# Reading an antibody interface on the PQT3-like DWNN domain

A phenylalanine juts from a strand of the DWNN domain of the Arabidopsis thaliana E3 ubiquitin ligase PQT3-like. With a nearby leucine and proline, it offers an antibody Fv a hydrophobic patch bordered by polar loops. All structures and binding outcomes here are computer predictions, not measurements.

Target: IYYKFKSARDYDTIAMDGPFISVGILKDKIFETKHLGTGKDLDIVVSNAQTNEEYLDEAMLIPKNTSVLIRRVP

Starting antibody: VH: EVQLVQSGAEVKKPGASVKVSCKASGYTFTNNLMHWVRQAPGQGLEWIGYIYPNNGDTTYARKFQGRVTMTADTSTSTVYMELSSLRSEDTAVYYCARPRQFYLPYFDYWGQGTLVTVSS VL: DVQVTQSPSSLSASVGDRVTITCRSSQSSTLYGKYDYLSWYLHKPGKAPQLLIYEASKRASGVPDRFSGSGSGTDFTLTISSLQPEDFATYYCQQLSGSTWTFGQGTKVEIK

Structure prediction before any mutation:
């Protein structure tokens, strides 16, 4: 998975164990990798970088090699 | 509105191949997996595999590996499933199916089905 | 390979009966976190299958509330609280495990 915050220039990557990753696991890995700790930001919204559609159910499965955008939400 | 419209019924002889099409409309074609499922007469539903039209990635059930090929044509929003080396037990109704929401792994939308008959 | 077994294979019931169908899988959907990727479908001859339940317990849009799903891990249940004439059909569970979708063998619900 290629991900970036909407304000960032470059994509980072997250390793995957198979052809998909759940949105819930992806969020967890992003929080760990970016050290988003216990601050005021309690959640993030993940969207598809090509279509801008938001992944609103944490059980959704994102295929490998998908580019996503990350937006913090209160 | 999402619609999945499949090609018409086919009659084939053992050893031949069949290629079934599934034309999609009412959504962003490349964003979702397209699955194929079949039901032989008197049998249950059987998952064949999927294609991800975005990049052409496929996964096939072990039973069908080596005999099935799925392709997508993004210019026509059409997915194809080709089954080779047909046998009489491949007689079935073949469905394309996809989830309603992006990347939910459940089949909300189904094509109308395509009867494939394999007989000598 | 994942094995998904439904019980019973068939049953006879009357309108108004409470019907319970079980689904047992040889593996859970552990690769993707705590989510139960188990769904239930209704299928009538000559028609495409209809999704009833997803994520083990969530009703699909437009599905009557007499249909409910429960369970987790490897053991799941579909309940029809008060069977209606349109509910006589074959029911299938389906599980995603790894990258493979596996249907149960089906449960035929017949009029008594």
């Amino acid at each position: 998975i290629y991900y970036k915050f909407k304000s960032a220039r470059d994509y980072d990557t997250i390793a995957m164990d198979g052809p998909f990753i759940s949105v819930g696991i992806l969020k967890d890995k992003i929080f760990e990798t970016k050290h988003l700790g216990t601050g005021k930001d309690l959640d993030i919204v993940v969207s598809n970088a090509q279509t801008n559609e938001e992944y609103l159910d944490e059980a959704m499965l994102i295929p490998k090699n998908t580019s996503v955008l990350i937006r913090r939400v209160p | 509105e999402v619609q999945l419209v499949q090609s018409g019924a086919e009659v084939k002889k053992p050893g031949a191949s069949v290629k079934v099409s599934c034309k999609a409309s009412g959504y962003t074609f490349t964003n979702n997996l397209m699955h194929w499922v079949r039901q032989a007469p008197g049998q249950g539903l059987e998952w064949i595999g999927y294609i991800y039209p975005n990049n052409g990635d496929t996964t096939y059930a072990r039973k069908f590996q080596g005999r099935v090929t799925m392709t997508a044509d993004t210019s026509t929003s059409t997915v194809y499933m080709e089954l080779s080396s047909l046998r009489s037990e491949d007689t079935a109704v073949y469905y394309c199916a996809r989830p309603r929401q992006f990347y939910l792994p459940y089949f909300d939308y189904w094509g109308q089905g395509t009867l494939v008959t394999v007989s000598s | 390979d994942v094995q998904v077994t439904q019980s019973p294979s068939s049953l006879s019931a009357s309108v108004g009966d409470r019907v319970t169908i079980t689904c047992r899988s040889s593996q859970s959907s552990t690769l993707y976190g705590k989510y139960d990727y188990l769904s239930w479908y209704l299928h009538k001859p000559g028609k495409a299958p209809q999704l009833l339940i997803y994520e083990a317990s969530k009703r699909a849009s437009g599905v009557p509330d007499r249909f409910s799903g429960s369970g987790s891990g490897t053991d799941f249940t579909l309940t029809i609280s008060s069977l209606q004439p349109e509910d006589f059909a074959t029911y299938y569970c389906q599980q995603l495990s790894g990258s493979t979708w596996t249907f149960g063998q089906g449960t035929k619900v017949e009029i008594k």

Numbering is sequential along each chain. Antibody residues are marked heavy-chain or light-chain, and all others belong to the target. Each mutant is built on and compared with the running best, initially the starting antibody.

## Heavy-chain L33W + Y103G, light-chain S97G

What happens when CDR-H1 gains an aromatic side chain and both CDR3 loops gain a glycine?

Prediction: The modelled interface improves slightly, making this the running best. Heavy-chain Trp33 covers Phe20, Leu61 and Pro63, where leucine reached only Phe20. Heavy-chain Gly103 gives up tyrosine's side-chain contacts but keeps the backbone hydrogen bond to Leu61. Light-chain position 97 makes no lasting contact either way. No single substitution can take the credit.

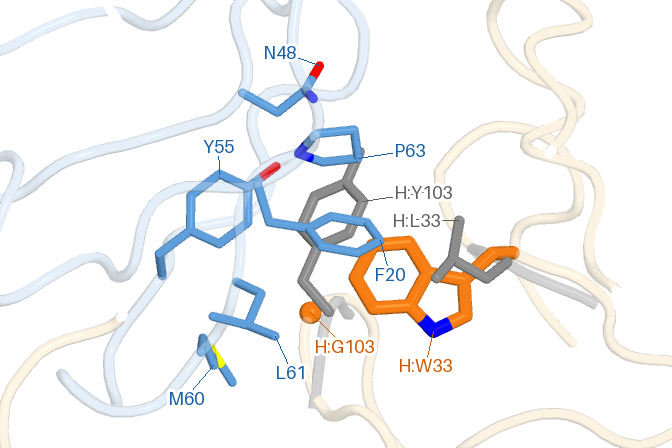
Heavy-chain Y103G + L33W near Phe20, Leu61 and Pro63, with old side chains gray, new ones orange and target residues blue. Only one of the repeated predictions is pictured each time, with dashes for its possible hydrogen bonds; the text follows the consensus of the predictions, so the two can differ.

## Heavy-chain Y50A

Can alanine replace this CDR-H2 tyrosine?

Prediction: The substitution is computed to be unfavorable. The ring rests against Phe20, and a methyl group seems too short to take over.

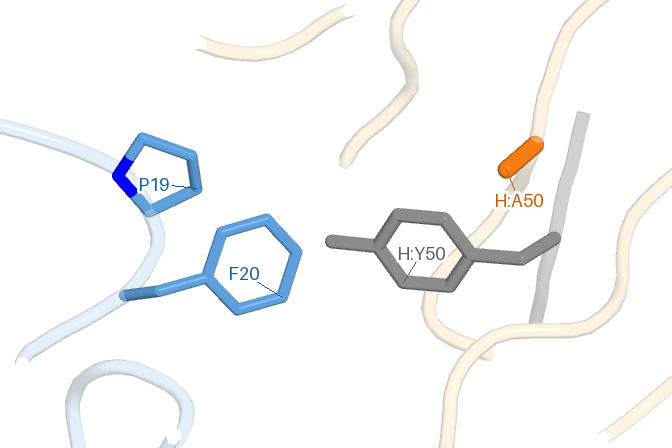
Heavy-chain Y50A beside Pro19 and Phe20.

## Heavy-chain N31S + N54Q, light-chain Y32F

What do three conservative substitutions do together?

Prediction: Modelled binding is about the same, so none is kept. Heavy-chain Ser31 loses asparagine's hydrogen bond to Asn48 while heavy-chain Gln54 gains one, perhaps an even trade. Light-chain Phe32 retains Phe20 but lets go of Leu61.

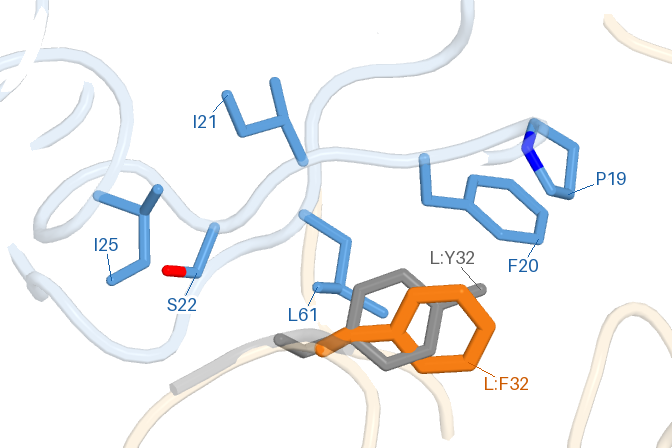
Light-chain Y32F near Phe20, Ser22 and Leu61.

## Light-chain G33W

What does tryptophan do in place of a CDR-L1 glycine?

Prediction: The change is computed to be neutral and is set aside. Glycine only grazed Ile25, whereas tryptophan lies against Phe20 and Ile21 and makes a backbone hydrogen bond to Ser22. Heavy-chain contacts lost at Asn48 and Glu54 may offset this.

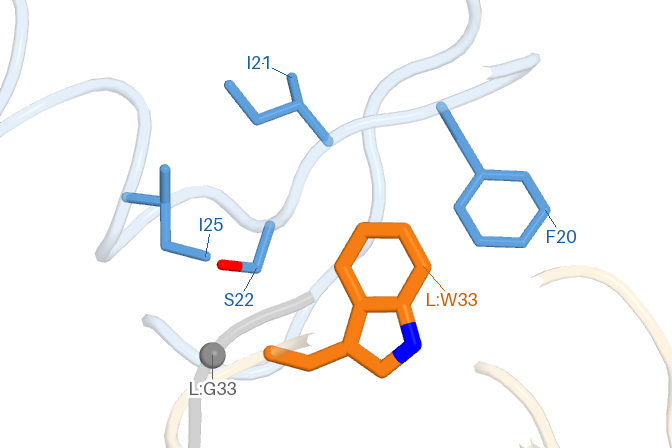
Light-chain G33W with Phe20, Ile21, Ser22 and Ile25.

## Heavy-chain G103M

How does methionine fare at this CDR-H3 glycine?

Prediction: This mutant is probably less likely to bind, by the model. Methionine adds packing against Tyr55 and Pro63, but heavy-chain hydrogen bonds to Asn48 and Gln50 disappear. Its bulk may unsettle the neighboring loops.

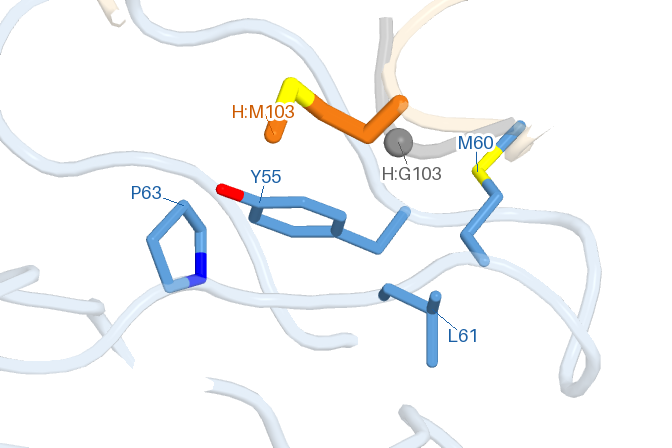
Heavy-chain G103M near Tyr55, Leu61 and Pro63.

## Heavy-chain W33F

Does ring size matter here in CDR-H1?

Prediction: Computed binding is essentially unchanged, and tryptophan stays. Phenylalanine loses Phe20 but still covers Leu61 and Pro63, suggesting that either aromatic group can serve.

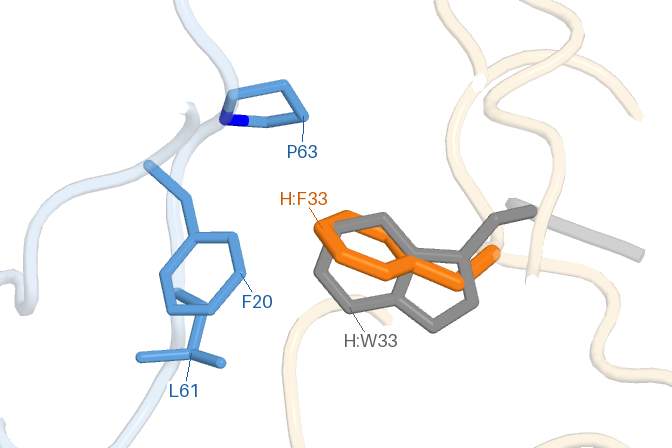
Heavy-chain W33F with Phe20, Leu61 and Pro63.

## Heavy-chain W33F + L104G, light-chain Y32F

What if three side chains are trimmed at once?

Prediction: The modelled interface holds level, and the running best stands. Heavy-chain Phe33 again loses Phe20, heavy-chain Gly104 only brushes Met60, and light-chain Phe32 drops the backbone bond to Ser22. A new salt bridge from light-chain Lys34 to Asp28 may compensate.

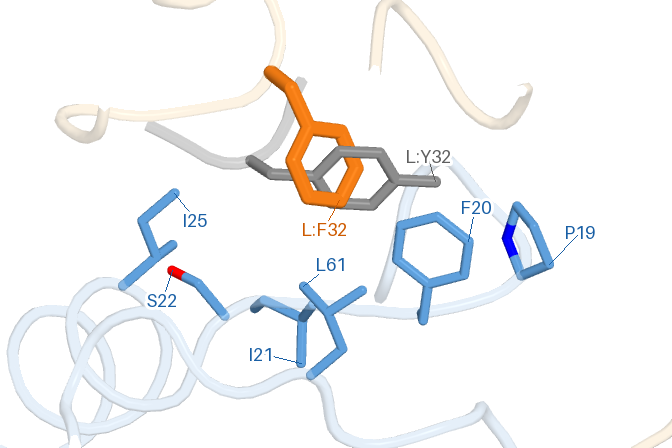
Light-chain Y32F beside Phe20, Ser22 and Leu61.

## Heavy-chain L104G

What does removing this CDR-H3 side chain do by itself?

Prediction: Expected binding hardly moves, and leucine is retained. Its packing against Met60 vanishes in the mutant, so that contact appears dispensable in this setting.

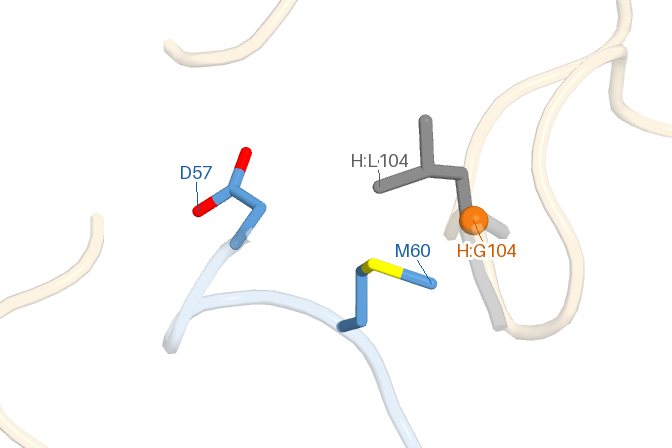
Heavy-chain L104G near Asp57 and Met60.

## Heavy-chain F102R + G103V, light-chain Y37F

How do an added charge, a branched side chain and a deleted hydroxyl combine?

Prediction: They are predicted to destabilize the complex. In the running best, heavy-chain Phe102 lies along Glu53, Glu54 and Tyr55, and light-chain Tyr37 hydrogen-bonds to the Ala59 backbone, which phenylalanine's ring cannot do. The mutant cannot be placed reliably, so its contacts offer no explanation.

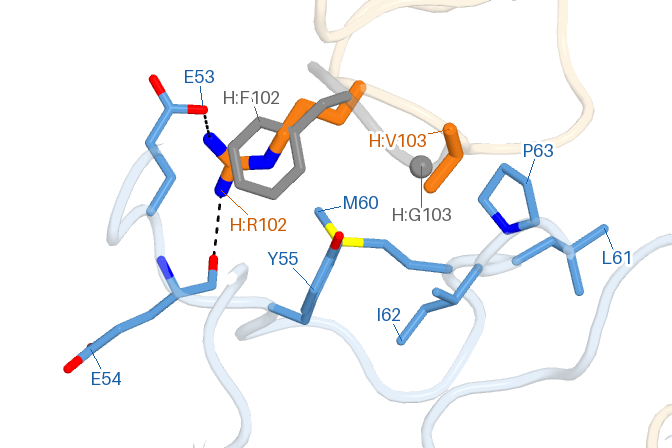
Heavy-chain F102R + G103V with Glu53, Glu54, Tyr55 and Leu61.

## Heavy-chain N54Q

What does a longer CDR-H2 amide do on its own?

Prediction: The substitution is computed to be favorable and joins the running best. Asparagine hydrogen-bonded to Gln50; glutamine packs against it and bonds to Asn48, plausibly thanks to its extra methylene. Its two earlier companions apparently masked the benefit.

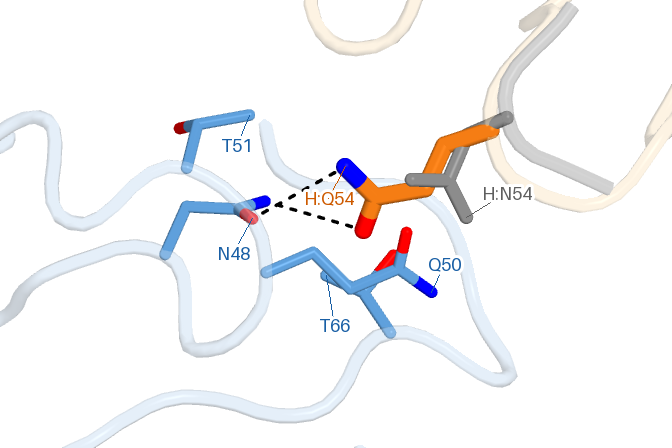
Heavy-chain N54Q beside Asn48 and Gln50.

## Heavy-chain W33L + G103L + L104M

Do aliphatic side chains suit the center of the site?

Prediction: The modelled interface deteriorates sharply. Heavy-chain Leu33 keeps only Phe20, abandoning Leu61, Ile62 and Pro63. Heavy-chain Leu103 adds Tyr55 and Pro63, and heavy-chain Met104 adds Ala59, but the antibody shifts on the target. Lost aromatic cover and crowding may both contribute.

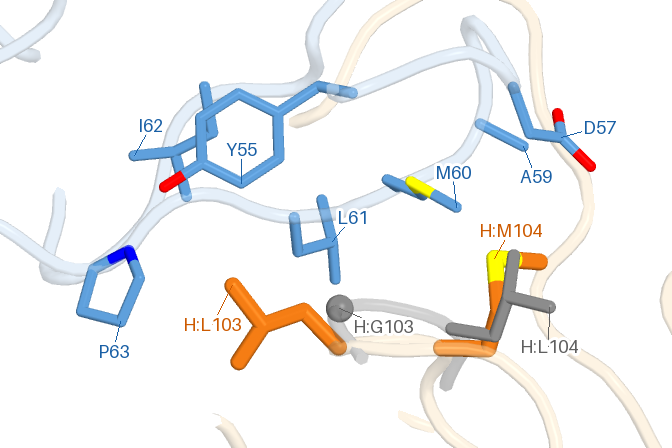
Heavy-chain G103L + L104M near Tyr55, Ala59, Met60 and Pro63.

## Heavy-chain G103P

What follows from stiffening CDR-H3 with proline?

Prediction: Modelled binding is reduced. The backbone bond to Leu61 persists and proline adds packing on Tyr55 and Met60 through Ile62, yet the antibody moves and loses several CDR-H1 contacts. Glycine's small size or flexibility may let the loops seat together.

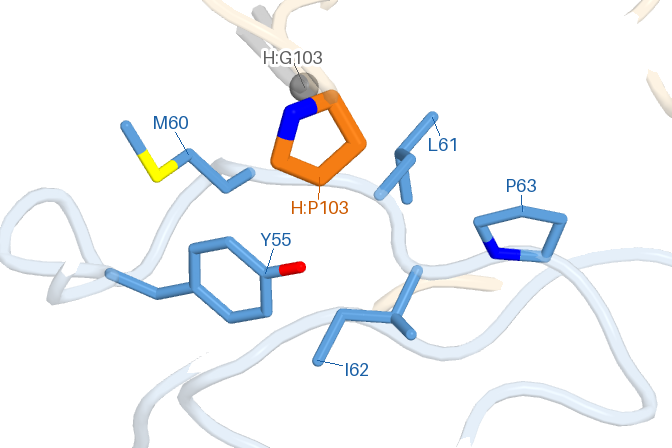
Heavy-chain G103P with Tyr55, Met60, Leu61 and Ile62.

## Heavy-chain N55L

Does a hydrophobic residue matter at the CDR-H2 rim?

Prediction: The mutant is about as likely to bind, by the model, and is not kept. Asparagine skims Asn65 and Thr66, while leucine settles against Asn65, a polar partner that probably offers little hydrophobic reward.

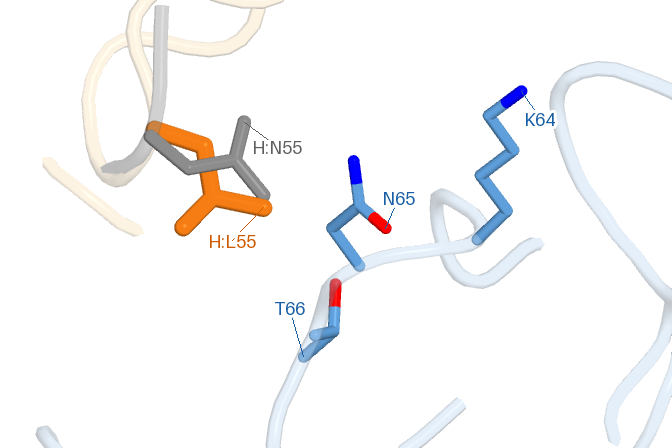
Heavy-chain N55L near Lys64, Asn65 and Thr66.

## Light-chain E55W

What if tryptophan replaces a CDR-L2 glutamate?

Prediction: The change is computed to be unfavorable. It removes a negative charge near Asp57 and adds packing on Asp57 and Ala59, so local contacts do not explain the result. Losses at Ile62, Asp28 and Glu58 hint that the large ring disturbs the wider fit.

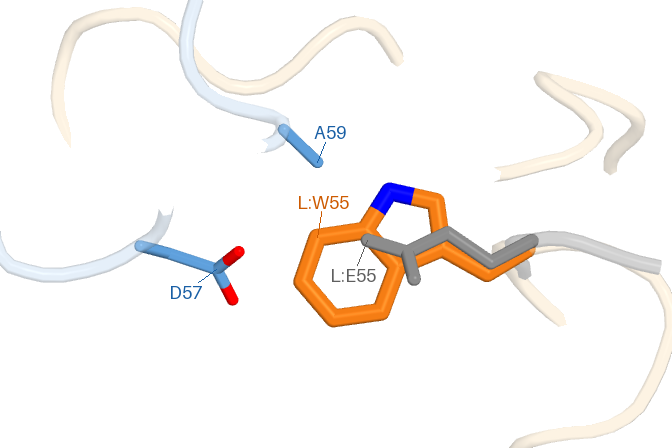
Light-chain E55W beside Asp57 and Ala59.

## Heavy-chain N55S + P105I, light-chain Y35H

How does the site respond to changes across CDR-H2, CDR-H3 and CDR-L1?

Prediction: Computed binding is greatly reduced. Heavy-chain Ile105 still meets Leu61, light-chain His35 still meets Glu58 and Ala59, and heavy-chain Ser55 loses only glancing contacts. These small differences explain little, though proline may have been holding CDR-H3 in shape.

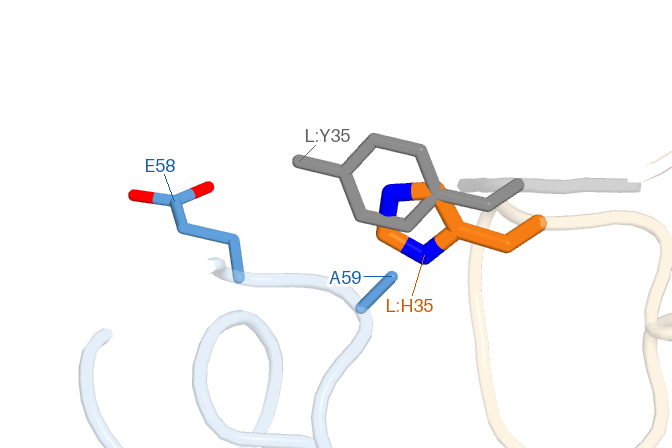
Light-chain Y35H with Glu58 and Ala59.

## Heavy-chain N31S + Q54N + L104G

What happens when a side chain is shortened in each heavy-chain CDR?

Prediction: The mutant is far less likely to bind, by the model. Heavy-chain positions 31 and 54 both lose hydrogen bonds to Asn48, and the glycine leaves Asp57 and Met60 behind. Since L104G alone was neutral earlier, the thinned polar network is the likelier cause.

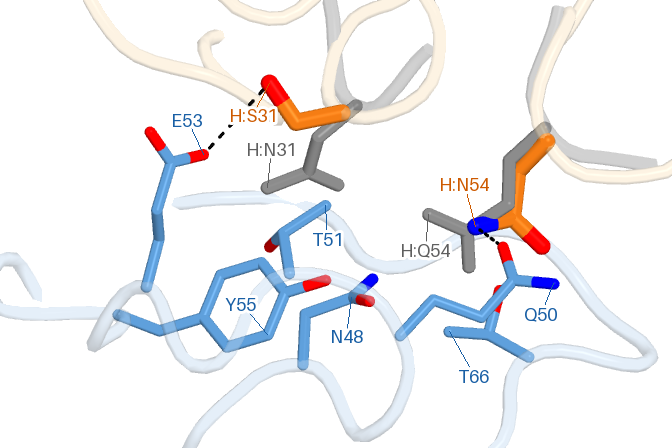
Heavy-chain N31S + Q54N near Asn48, Gln50, Glu53 and Tyr55.

## Heavy-chain W33L + Q54N + F102L

Can leucines stand in for two aromatics alongside a shorter amide?

Prediction: The combination is predicted to destabilize the complex severely. Heavy-chain Leu33 holds only Phe20, heavy-chain Leu102 holds only Tyr55, and heavy-chain Asn54 trades Asn48 for a bond to Gln50. Packing and hydrogen bonding change together, so their shares cannot be separated.

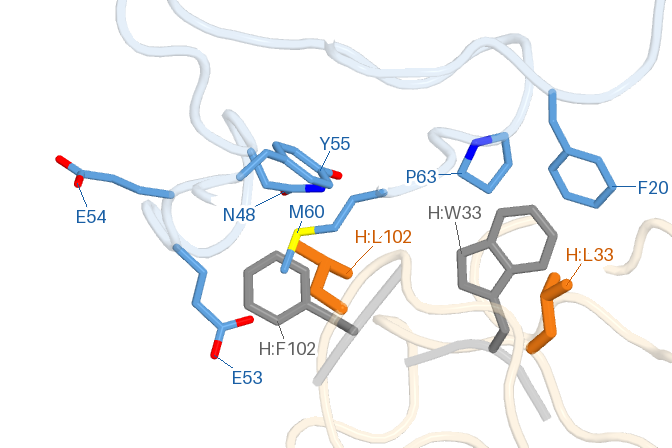
Heavy-chain F102L + W33L with Phe20, Glu53, Tyr55 and Pro63.

## Light-chain S99W

How does tryptophan fare in place of a CDR-L3 serine?

Prediction: Modelled binding is slightly improved, and the substitution is carried forward. Serine touched Pro19 and Phe20; tryptophan keeps both and extends to Asp17 and Gly18. Its flat ring probably covers more of this target loop.

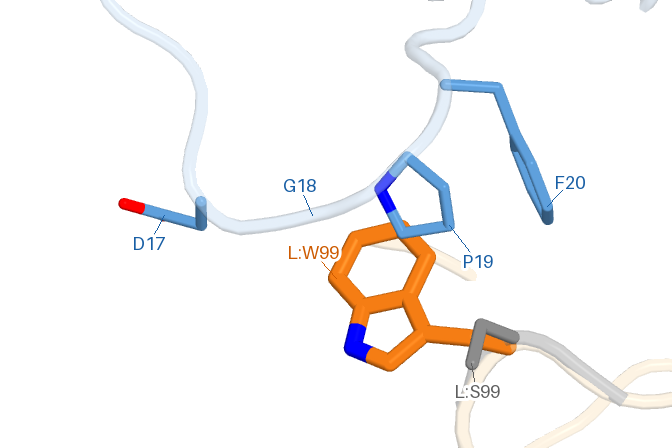
Light-chain S99W beside Asp17, Gly18, Pro19 and Phe20.

## Heavy-chain L33W + N54Q + Y103G, light-chain S97G + S99W

These substitutions make up the overall best design. Its predicted binding is far better than that of the starting antibody, with moderate confidence in the modelled interface.

Final antibody: VH: EVQLVQSGAEVKKPGASVKVSCKASGYTFTNNWMHWVRQAPGQGLEWIGYIYPQNGDTTYARKFQGRVTMTADTSTSTVYMELSSLRSEDTAVYYCARPRQFGLPYFDYWGQGTLVTVSS VL: DVQVTQSPSSLSASVGDRVTITCRSSQSSTLYGKYDYLSWYLHKPGKAPQLLIYEASKRASGVPDRFSGSGSGTDFTLTISSLQPEDFATYYCQQLGGWTWTFGQGTKVEIK

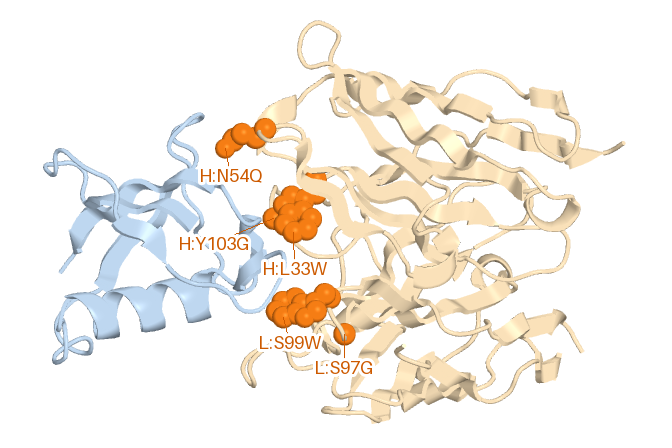
The whole complex, with the target pale blue, the antibody pale orange and side chains that differ from the start as orange spheres.

## What this target wants from a binder

The predictions favor aromatic cover over Phe20, Leu61 and Pro63: tryptophan or phenylalanine at heavy-chain 33, tyrosine at heavy-chain 50 and, for a small gain, tryptophan at light-chain 99. They favor glycine at heavy-chain 103, where the backbone bonds to Leu61. At the polar edge they favor heavy-chain Gln54, which reaches Asn48 alongside heavy-chain Asn31.

Heavy-chain Phe102 and Pro105 and light-chain Tyr35 and Tyr37 seem worth keeping, although they were changed only in groups. Heavy-chain 55 and 104 and light-chain 33 each tolerate the single substitution tried. The predictions argue against bulk or proline at heavy-chain 103, alanine at heavy-chain 50 and tryptophan at light-chain 55. Added packing alone does not ensure better predicted binding, particularly when contacts elsewhere give way.